# Side-chain swaps at a nanobody interface with TusB

The surface covered by the binder, a nanobody, lies across helices, strands and loops of TusB, a sulfurtransferase complex subunit from Pseudomonadota. It combines hydrophobic side chains with several acidic ones. All structures and binding changes described here come from a computational model, not from measurement.

Target sequence: MTLHILNTSPSDRTTFLSCRQALSDEDTLLLIEDGTYWALPLHRRELSHLSARVVVLAPDCQARGIGTDSLNEVDDAGFVALTVQHTRIVSWF

Starting nanobody: QVQLQESGGGLVQAGGSLRLSCAASGNTFSSYVMGWYRQAPGKEREFVAAISRRGATGYADSVKGRFTISRDNAKNTVYLQMNSLKPEDTAVYYCASIDYSYWGQGTQVTVSS

A model of the two together, with the target as the first chain:
Amino acid sequence: MTLHILNTSPSDRTTFLSCRQALSDEDTLLLIEDGTYWALPLHRRELSHLSARVVVLAPDCQARGIGTDSLNEVDDAGFVALTVQHTRIVSWF
Amino acid sequence: QVQLQESGGGLVQAGGSLRLSCAASGNTFSSYVMGWYRQAPGKEREFVAAISRRGATGYADSVKGRFTISRDNAKNTVYLQMNSLKPEDTAVYYCASIDYSYWGQGTQVTVSS
Repeated sequence: MTLHILNTSPSDRTTFLSCRQALSDEDTLLLIEDGTYWALPLHRRELSHLSARVVVLAPDCQARGIGTDSLNEVDDAGFVALTVQHTRIVSWF
Repeated sequence: QVQLQESGGGLVQAGGSLRLSCAASGNTFSSYVMGWYRQAPGKEREFVAAISRRGATGYADSVKGRFTISRDNAKNTVYLQMNSLKPEDTAVYYCASIDYSYWGQGTQVTVSS
């Protein structure tokens, strides 16, 4: 079970595509910083095709004015909990 | 490139205390989560404690209440205060930037009975 962390916006498609190739069904994708722009409605179709659970970092969404309706969100304590719960962590920066 | 350097390890008697430091250099101490891991001889590395950039913390059950993680972002440094040490805490302790998968070289902690 791997936690994948993505912090680059949709303008960096190469990083997203590499991350997508590495995801498995049991993994979690956490969107932080500019990666939270993937949560905009216009990008959610690409997220819905991912095999992993997708989670967003709430403070980063709030800072960017991004609504999180229908997405799983975590605060900083939840972020730390995810890092404890997963046996591996991969950052896509 | 992130470089992490641990210090503060040593030999201590059971019930004693140590404070580990992890100095980070390079452009990336703004990482969202920093952590401490440990590895005893012949065992897999295990999680000890983590702290977010904004100060939220998490601990392994085996250390909760005895260890405290903190950070000083101005000094690019993460600390692990270890109290009420036990022989089973004996290990090499590693600092890691969880966001970037970088590891320090480790510092030995040995707790004698």

Numbering is sequential along each chain and follows no antibody scheme. Swaps are always in the binder, and each trial is compared with the working design, the best so far.

## 1. Position 52

Arginine goes in place of Ser52, a CDR2 residue resting against the target's Asp76. The swap is predicted to impair binding, and no reliable pose emerges. Although the charges are complementary, arginine may be too long for this site.

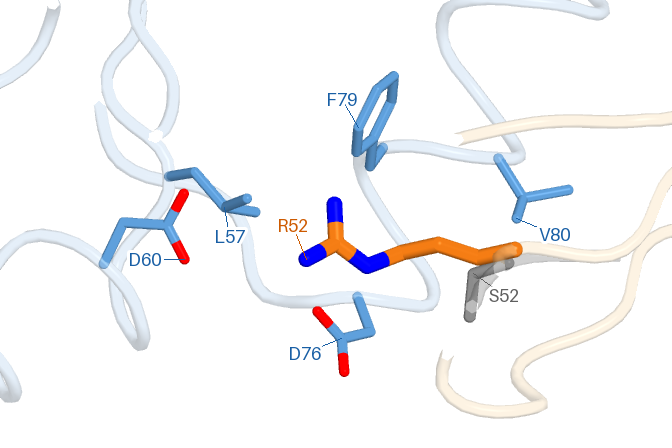
Arginine in place of Ser52 near the target's Asp60, Asp76 and Phe79, with the old side chain gray, the new one orange and target residues blue. Only one of the repeated predictions is pictured each time, with dashes for its possible hydrogen bonds; a bond that most other predictions lack is treated as absent in the text.

## 2. Positions 32 and 98

Lysine goes in place of Tyr32 in CDR1, and threonine in place of Ile98 in CDR3. The tyrosine lies against the target's Ile32, the isoleucine against its Thr83 and Ile89. The pair is inferior by the score and cannot be placed with confidence. Both swaps remove hydrophobic surface, so either could be responsible.

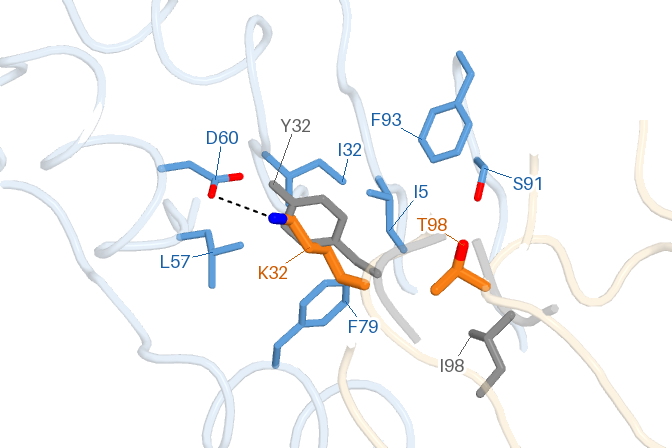
Lysine at 32 and threonine at 98, with the target's Ile32, Phe79 and Ser91.

## 3. Position 52

Alanine in place of Ser52 removes the hydroxyl from a residue touching the target's Asp76. Predicted binding is essentially unchanged, and serine stays. Alanine only grazes the target's Asp76 and Val80, suggesting that small size matters more here than the hydroxyl.

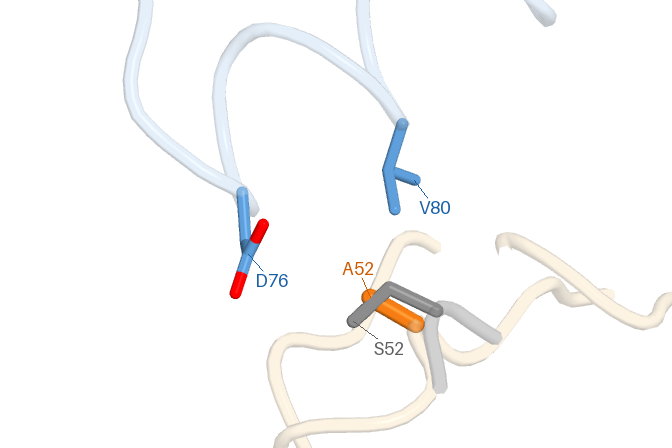
Alanine at 52 beside the target's Asp76 and Val80.

## 4. Positions 32 and 99

Arginine in place of Tyr32, which touches the target's Ile32, accompanies tyrosine in place of Asp99, a CDR3 residue that brushes the target's Ser91 and Phe93. The score is about level, and neither swap is kept.

Arg32 lies against the target's Leu57 and Phe79 and forms a salt bridge with its Asp60, while the binder's Arg54 loses its own bridge to that aspartate. Tyr99 meets the target's Ile32 and makes a backbone hydrogen bond with its Ser91. Gains and losses may cancel.

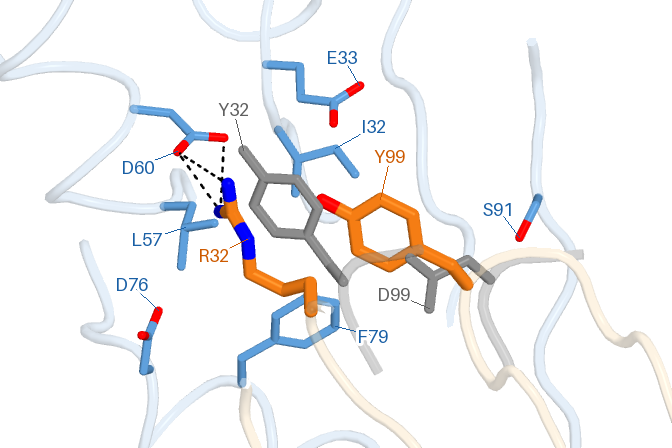
Arginine at 32 and tyrosine at 99, with the target's Ile32, Asp60 and Ser91.

## 5. Positions 56 and 99

Serine goes in place of Ala56, which contacts the target's Asp76 and Ala77 from CDR2, and asparagine in place of Asp99, lightly touching the target's Ser91 and Phe93. Together they are predicted to improve binding, and both enter the working design.

Ser56 keeps only the Ala77 contact. Asn99 rests on the target's Phe79 and forms a backbone hydrogen bond with its Ser91. The binder's Tyr100 and Ser101 gain hydrogen bonds to the target's Glu33 and Ser91, respectively, although Arg54 loses its bridge to the target's Asp60. Removing a negative charge may help CDR3 settle on an acidic surface, but neither swap is tested alone.

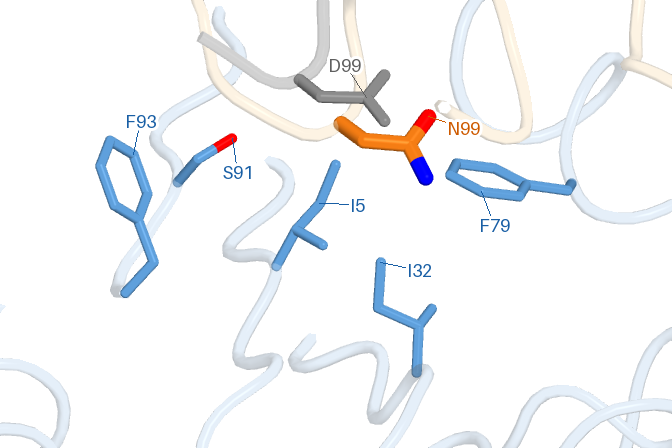
Asparagine at 99 near the target's Phe79, Ser91 and Phe93.

## 6. Positions 32 and 100

Leucine goes in place of Tyr32, which now touches the target's Ile32, Glu33, Leu57, Asp60 and Phe79 and hydrogen-bonds to Asp60. Histidine goes in place of Tyr100, which bonds to the target's Glu33 and lies against its Phe93. The variant is inferior by the score.

Leu32 holds no steady contact, His100 keeps only the Glu33 bond, and the binder's Val33 loses the target's Val80. The smaller side chains probably cannot cover the same surface.

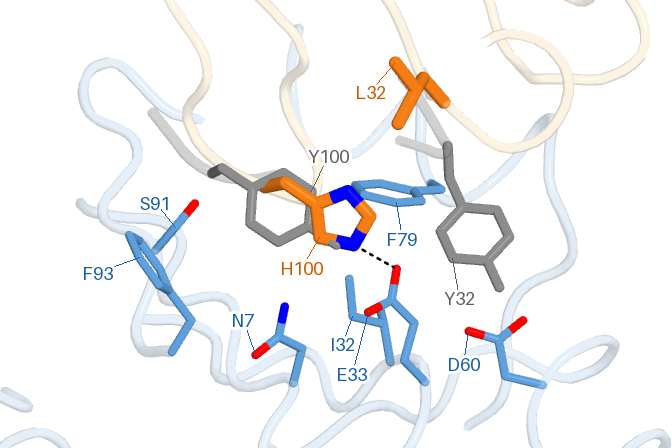
Leucine at 32 and histidine at 100, with the target's Glu33, Asp60 and Phe93.

## 7. Positions 99 and 101

Aspartate returns in place of Asn99, with glycine in place of Ser101. Both outgoing residues hydrogen-bond to the target's Ser91, and Asn99 also contacts its Phe79. The pair is predicted to impair binding severely, leaving no dependable pose. Since the starting design tolerates Asp99, the lost hydroxyl or glycine's flexibility may add to the cost.

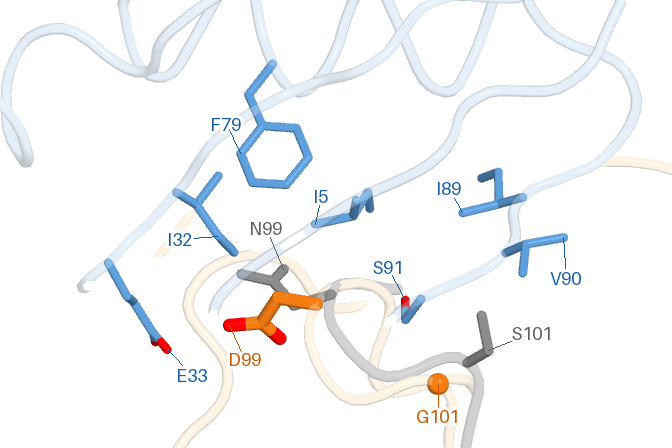
Aspartate at 99 and glycine at 101 near the target's Phe79 and Ser91.

## 8. Positions 32 and 98

Lysine in place of Tyr32, with its broad contact around the target's Asp60, is paired with alanine in place of Ile98, which touches the target's Thr83 and Ile89 and has a backbone hydrogen bond with its Ser91. The result is far inferior by the score, and its placement is uncertain. As in trial 2, lost hydrophobic packing is a plausible cause.

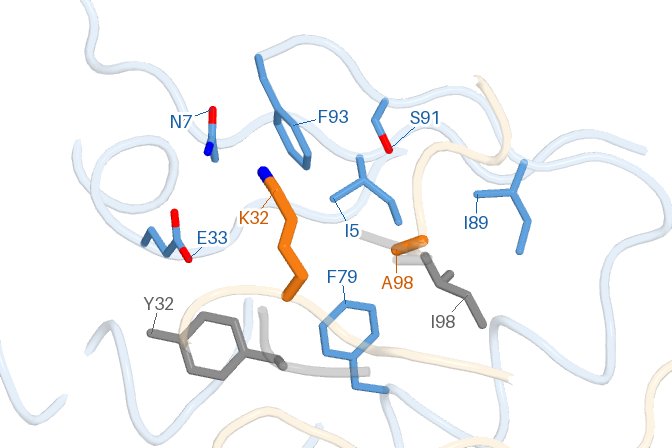
Lysine at 32 and alanine at 98, with the target's Phe79, Ile89 and Ser91.

## 9. Positions 56 and 57

In CDR2, phenylalanine goes in place of Ser56, which touches the target's Ala77, and isoleucine in place of Thr57, which skims its Val80. Predicted binding hardly moves, so the working design stands.

Phe56 adds contact with the target's Asp76, and Ile57 remains peripheral. Meanwhile the binder's Ser52 loses Asp76, and Tyr32 loses the target's Leu57 and Phe79. The added bulk seems merely to redistribute contact.

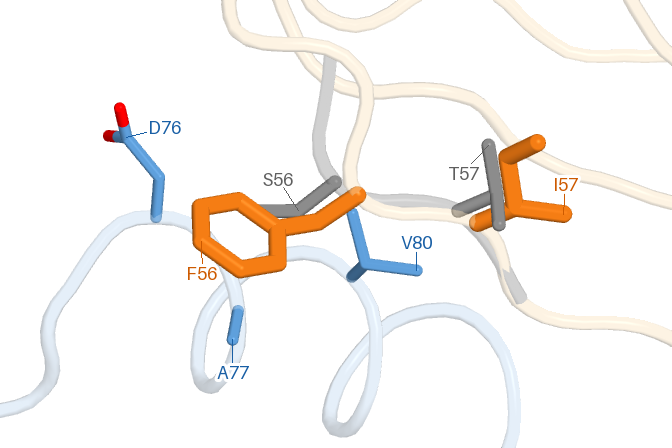
Phenylalanine at 56 and isoleucine at 57 beside the target's Asp76, Ala77 and Val80.

## 10. Positions 32 and 51

Asparagine goes in place of Tyr32, the hydrogen-bond partner of the target's Asp60, and proline in place of Ile51, a CDR2 residue just reaching the target's Val80. A large impairment of binding is predicted, without a trustworthy pose. Asparagine lacks the ring's reach, and proline could distort the backbone leading into CDR2.

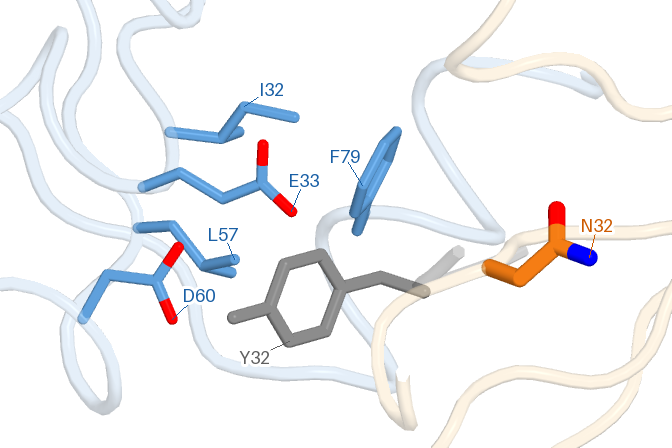
Asparagine at 32, laid onto the earlier design's pose, near the target's Leu57, Asp60 and Phe79.

## 11. Position 59

Glutamine goes in place of Tyr59, a CDR2 residue in faint contact with the target's Val84. The swap is inferior by the score. That faint contact persists, but the binder's Tyr32 loses the target's Glu33, Leu57 and Phe79. Local contacts do not explain this, and the tyrosine may instead support the binder's own structure.

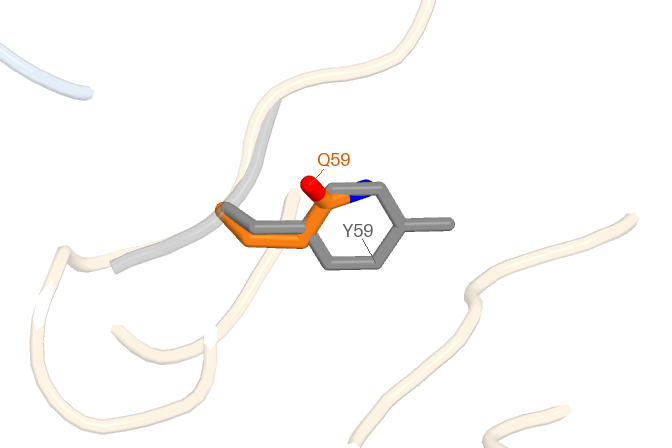
Glutamine at 59, with no target residue close enough to draw.

## 12. Positions 54 and 100

Tyrosine goes in place of Arg54, a CDR2 residue salt-bridged to the target's Asp76. Arginine goes in place of Tyr100, which contacts the target's Glu33 and Phe93. This combination is superior by the score and becomes the working design.

Tyr54 lies against Asp76, while Arg100 forms a salt bridge with Glu33 and still rests on Phe93. The binder's Ile98 gains the target's Phe79, and Asn99 a backbone hydrogen bond with its Asn7, though Tyr32 loses the target's Glu33, Leu57 and Phe79. The new charge pair is a likely contributor, but the swaps are not separated here.

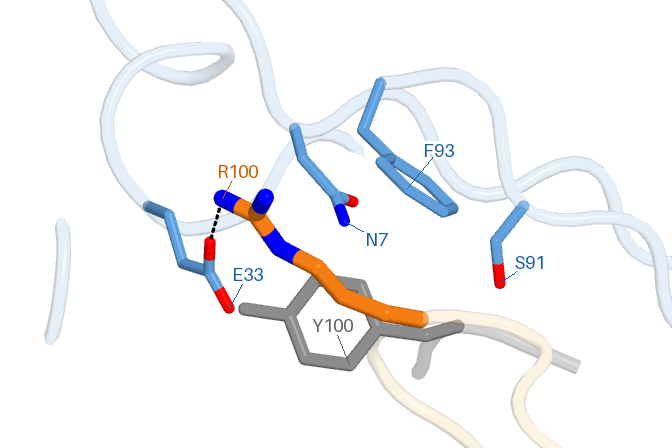
Arginine at 100 with the target's Asn7, Glu33 and Phe93.

## 13. Position 59

Glutamine in place of Tyr59, still only grazing the target's Val84, is tried on the new working design. It is predicted to impair binding greatly, and no convincing pose remains. So slight a contact cannot explain the loss, which again suggests a structural role.

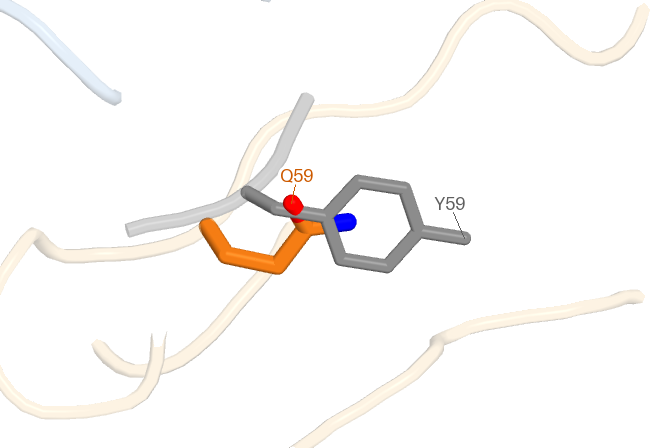
Glutamine at 59, with no target residue within drawing range.

## 14. Position 100

Alanine goes in place of Arg100, which pairs with the target's Glu33 and touches its Phe93. The swap is predicted to impair binding.

Ala100 only brushes the target's Ser91 and Phe93. The binder's Ile98 loses the target's Phe79, and Asn99 loses its contacts with the target's Asn7 and Ile32. Tyr32 regains the target's Glu33, Leu57 and the Asp60 hydrogen bond, apparently without compensating. This single swap supports a role for arginine's length and charge.

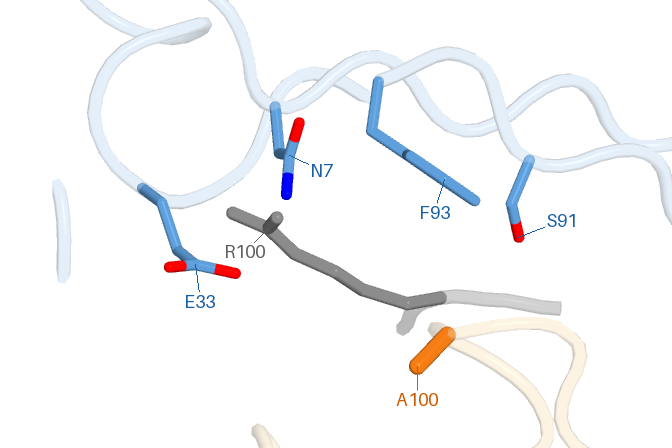
Alanine at 100 near the target's Glu33, Ser91 and Phe93.

## 15. Positions 59 and 100

Glutamine in place of Tyr59, at the fringe of the target's Val84, joins valine in place of Arg100, the partner of its Glu33 and Phe93. By the score the pair is far inferior, with no credible pose. Valine cannot form a salt bridge, but Gln59 alone fares similarly, so valine's share is unknown.

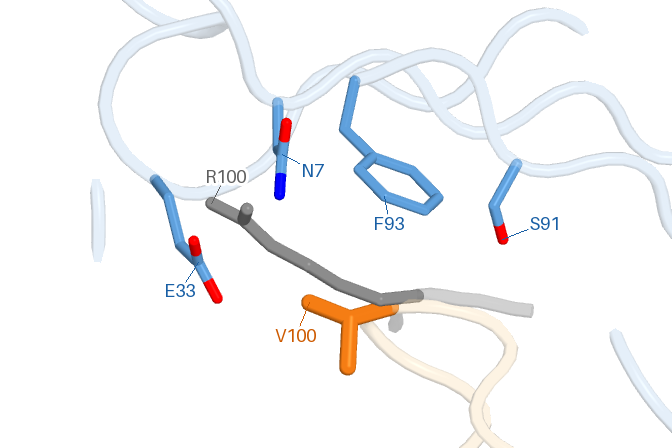
Valine at 100 near the target's Glu33 and Phe93.

## 16. Positions 53 and 98

Glycine goes in place of Arg53, a CDR2 residue that forms salt bridges with the target's Asp60 and Asp76. Phenylalanine goes in place of Ile98, which sits against the target's Phe79, Thr83 and Ile89, with a backbone bond to its Ser91. The swaps are predicted to impair binding sharply, and the pose becomes unreliable. Lost charge pairing, crowding by the ring, or both may be responsible.

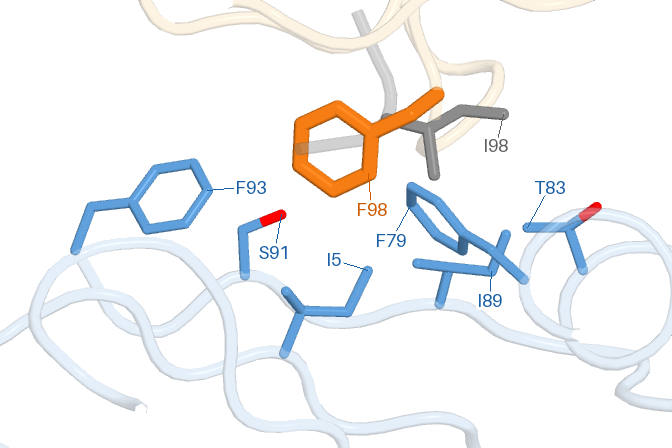
Phenylalanine at 98 among the target's Phe79, Thr83 and Ile89.

## 17. Position 54

Threonine goes in place of Tyr54, which lies against the target's Asp76. The swap is predicted to improve binding and is kept.

Thr54 hydrogen-bonds to Asp76, and the binder's Tyr32 recovers the target's Glu33, Leu57 and the Asp60 hydrogen bond. Ile98 gives up the target's Phe79, and Asn99 loses the target's Asn7 and Ile32. A short side chain seems to present its hydroxyl to the carboxylate better than a long aromatic one.

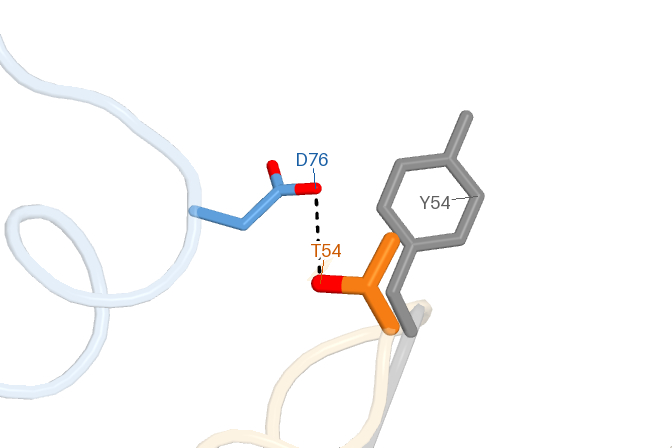
Threonine at 54 beside the target's Asp76.

## What TusB asks of a binder

The best design carries Thr54, Ser56, Asn99 and Arg100. It is far superior to the start by the score, and its predicted interface is confident.

Final nanobody: QVQLQESGGGLVQAGGSLRLSCAASGNTFSSYVMGWYRQAPGKEREFVAAISRTGSTGYADSVKGRFTISRDNAKNTVYLQMNSLKPEDTAVYYCASINRSYWGQGTQVTVSS

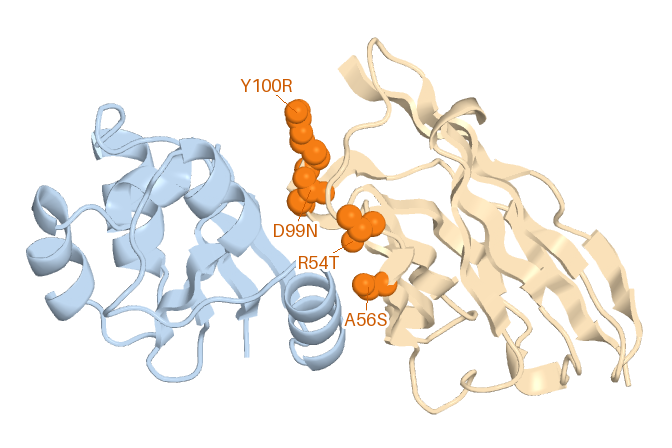
The final complex, with the target pale blue, the binder pale orange and side chains that differ from the start as orange spheres.

At the target's Asp60 and Asp76, the predictions favor Arg53 for charge pairing, a short hydrogen-bond donor at 54 and a small residue at 52. Position 32 appears to need reach toward the target's Leu57, Asp60 and Phe79. Tyrosine provides it, and only arginine holds level as a substitute, though all swaps there come in pairs.

The hydrophobic contacts rest on the binder's Val33 against the target's Phe79 and Val80, framework Phe47 against its Val84, and Ile98 against its Thr83 and Ile89. In CDR3, the predictions favor neutral, polar Asn99 and Ser101 along the target's Ser91. They also prefer arginine to alanine at 100, although its bridge to the target's Glu33 is not among the final model's main contacts.

The changes to avoid, on these predictions, are arginine at 52, a small side chain at 100 and glutamine in place of Tyr59, however little that tyrosine touches. Paired swaps also caution against replacing Arg53, Ile98 or Ser101, placing proline at 51, or restoring a negative charge at 99.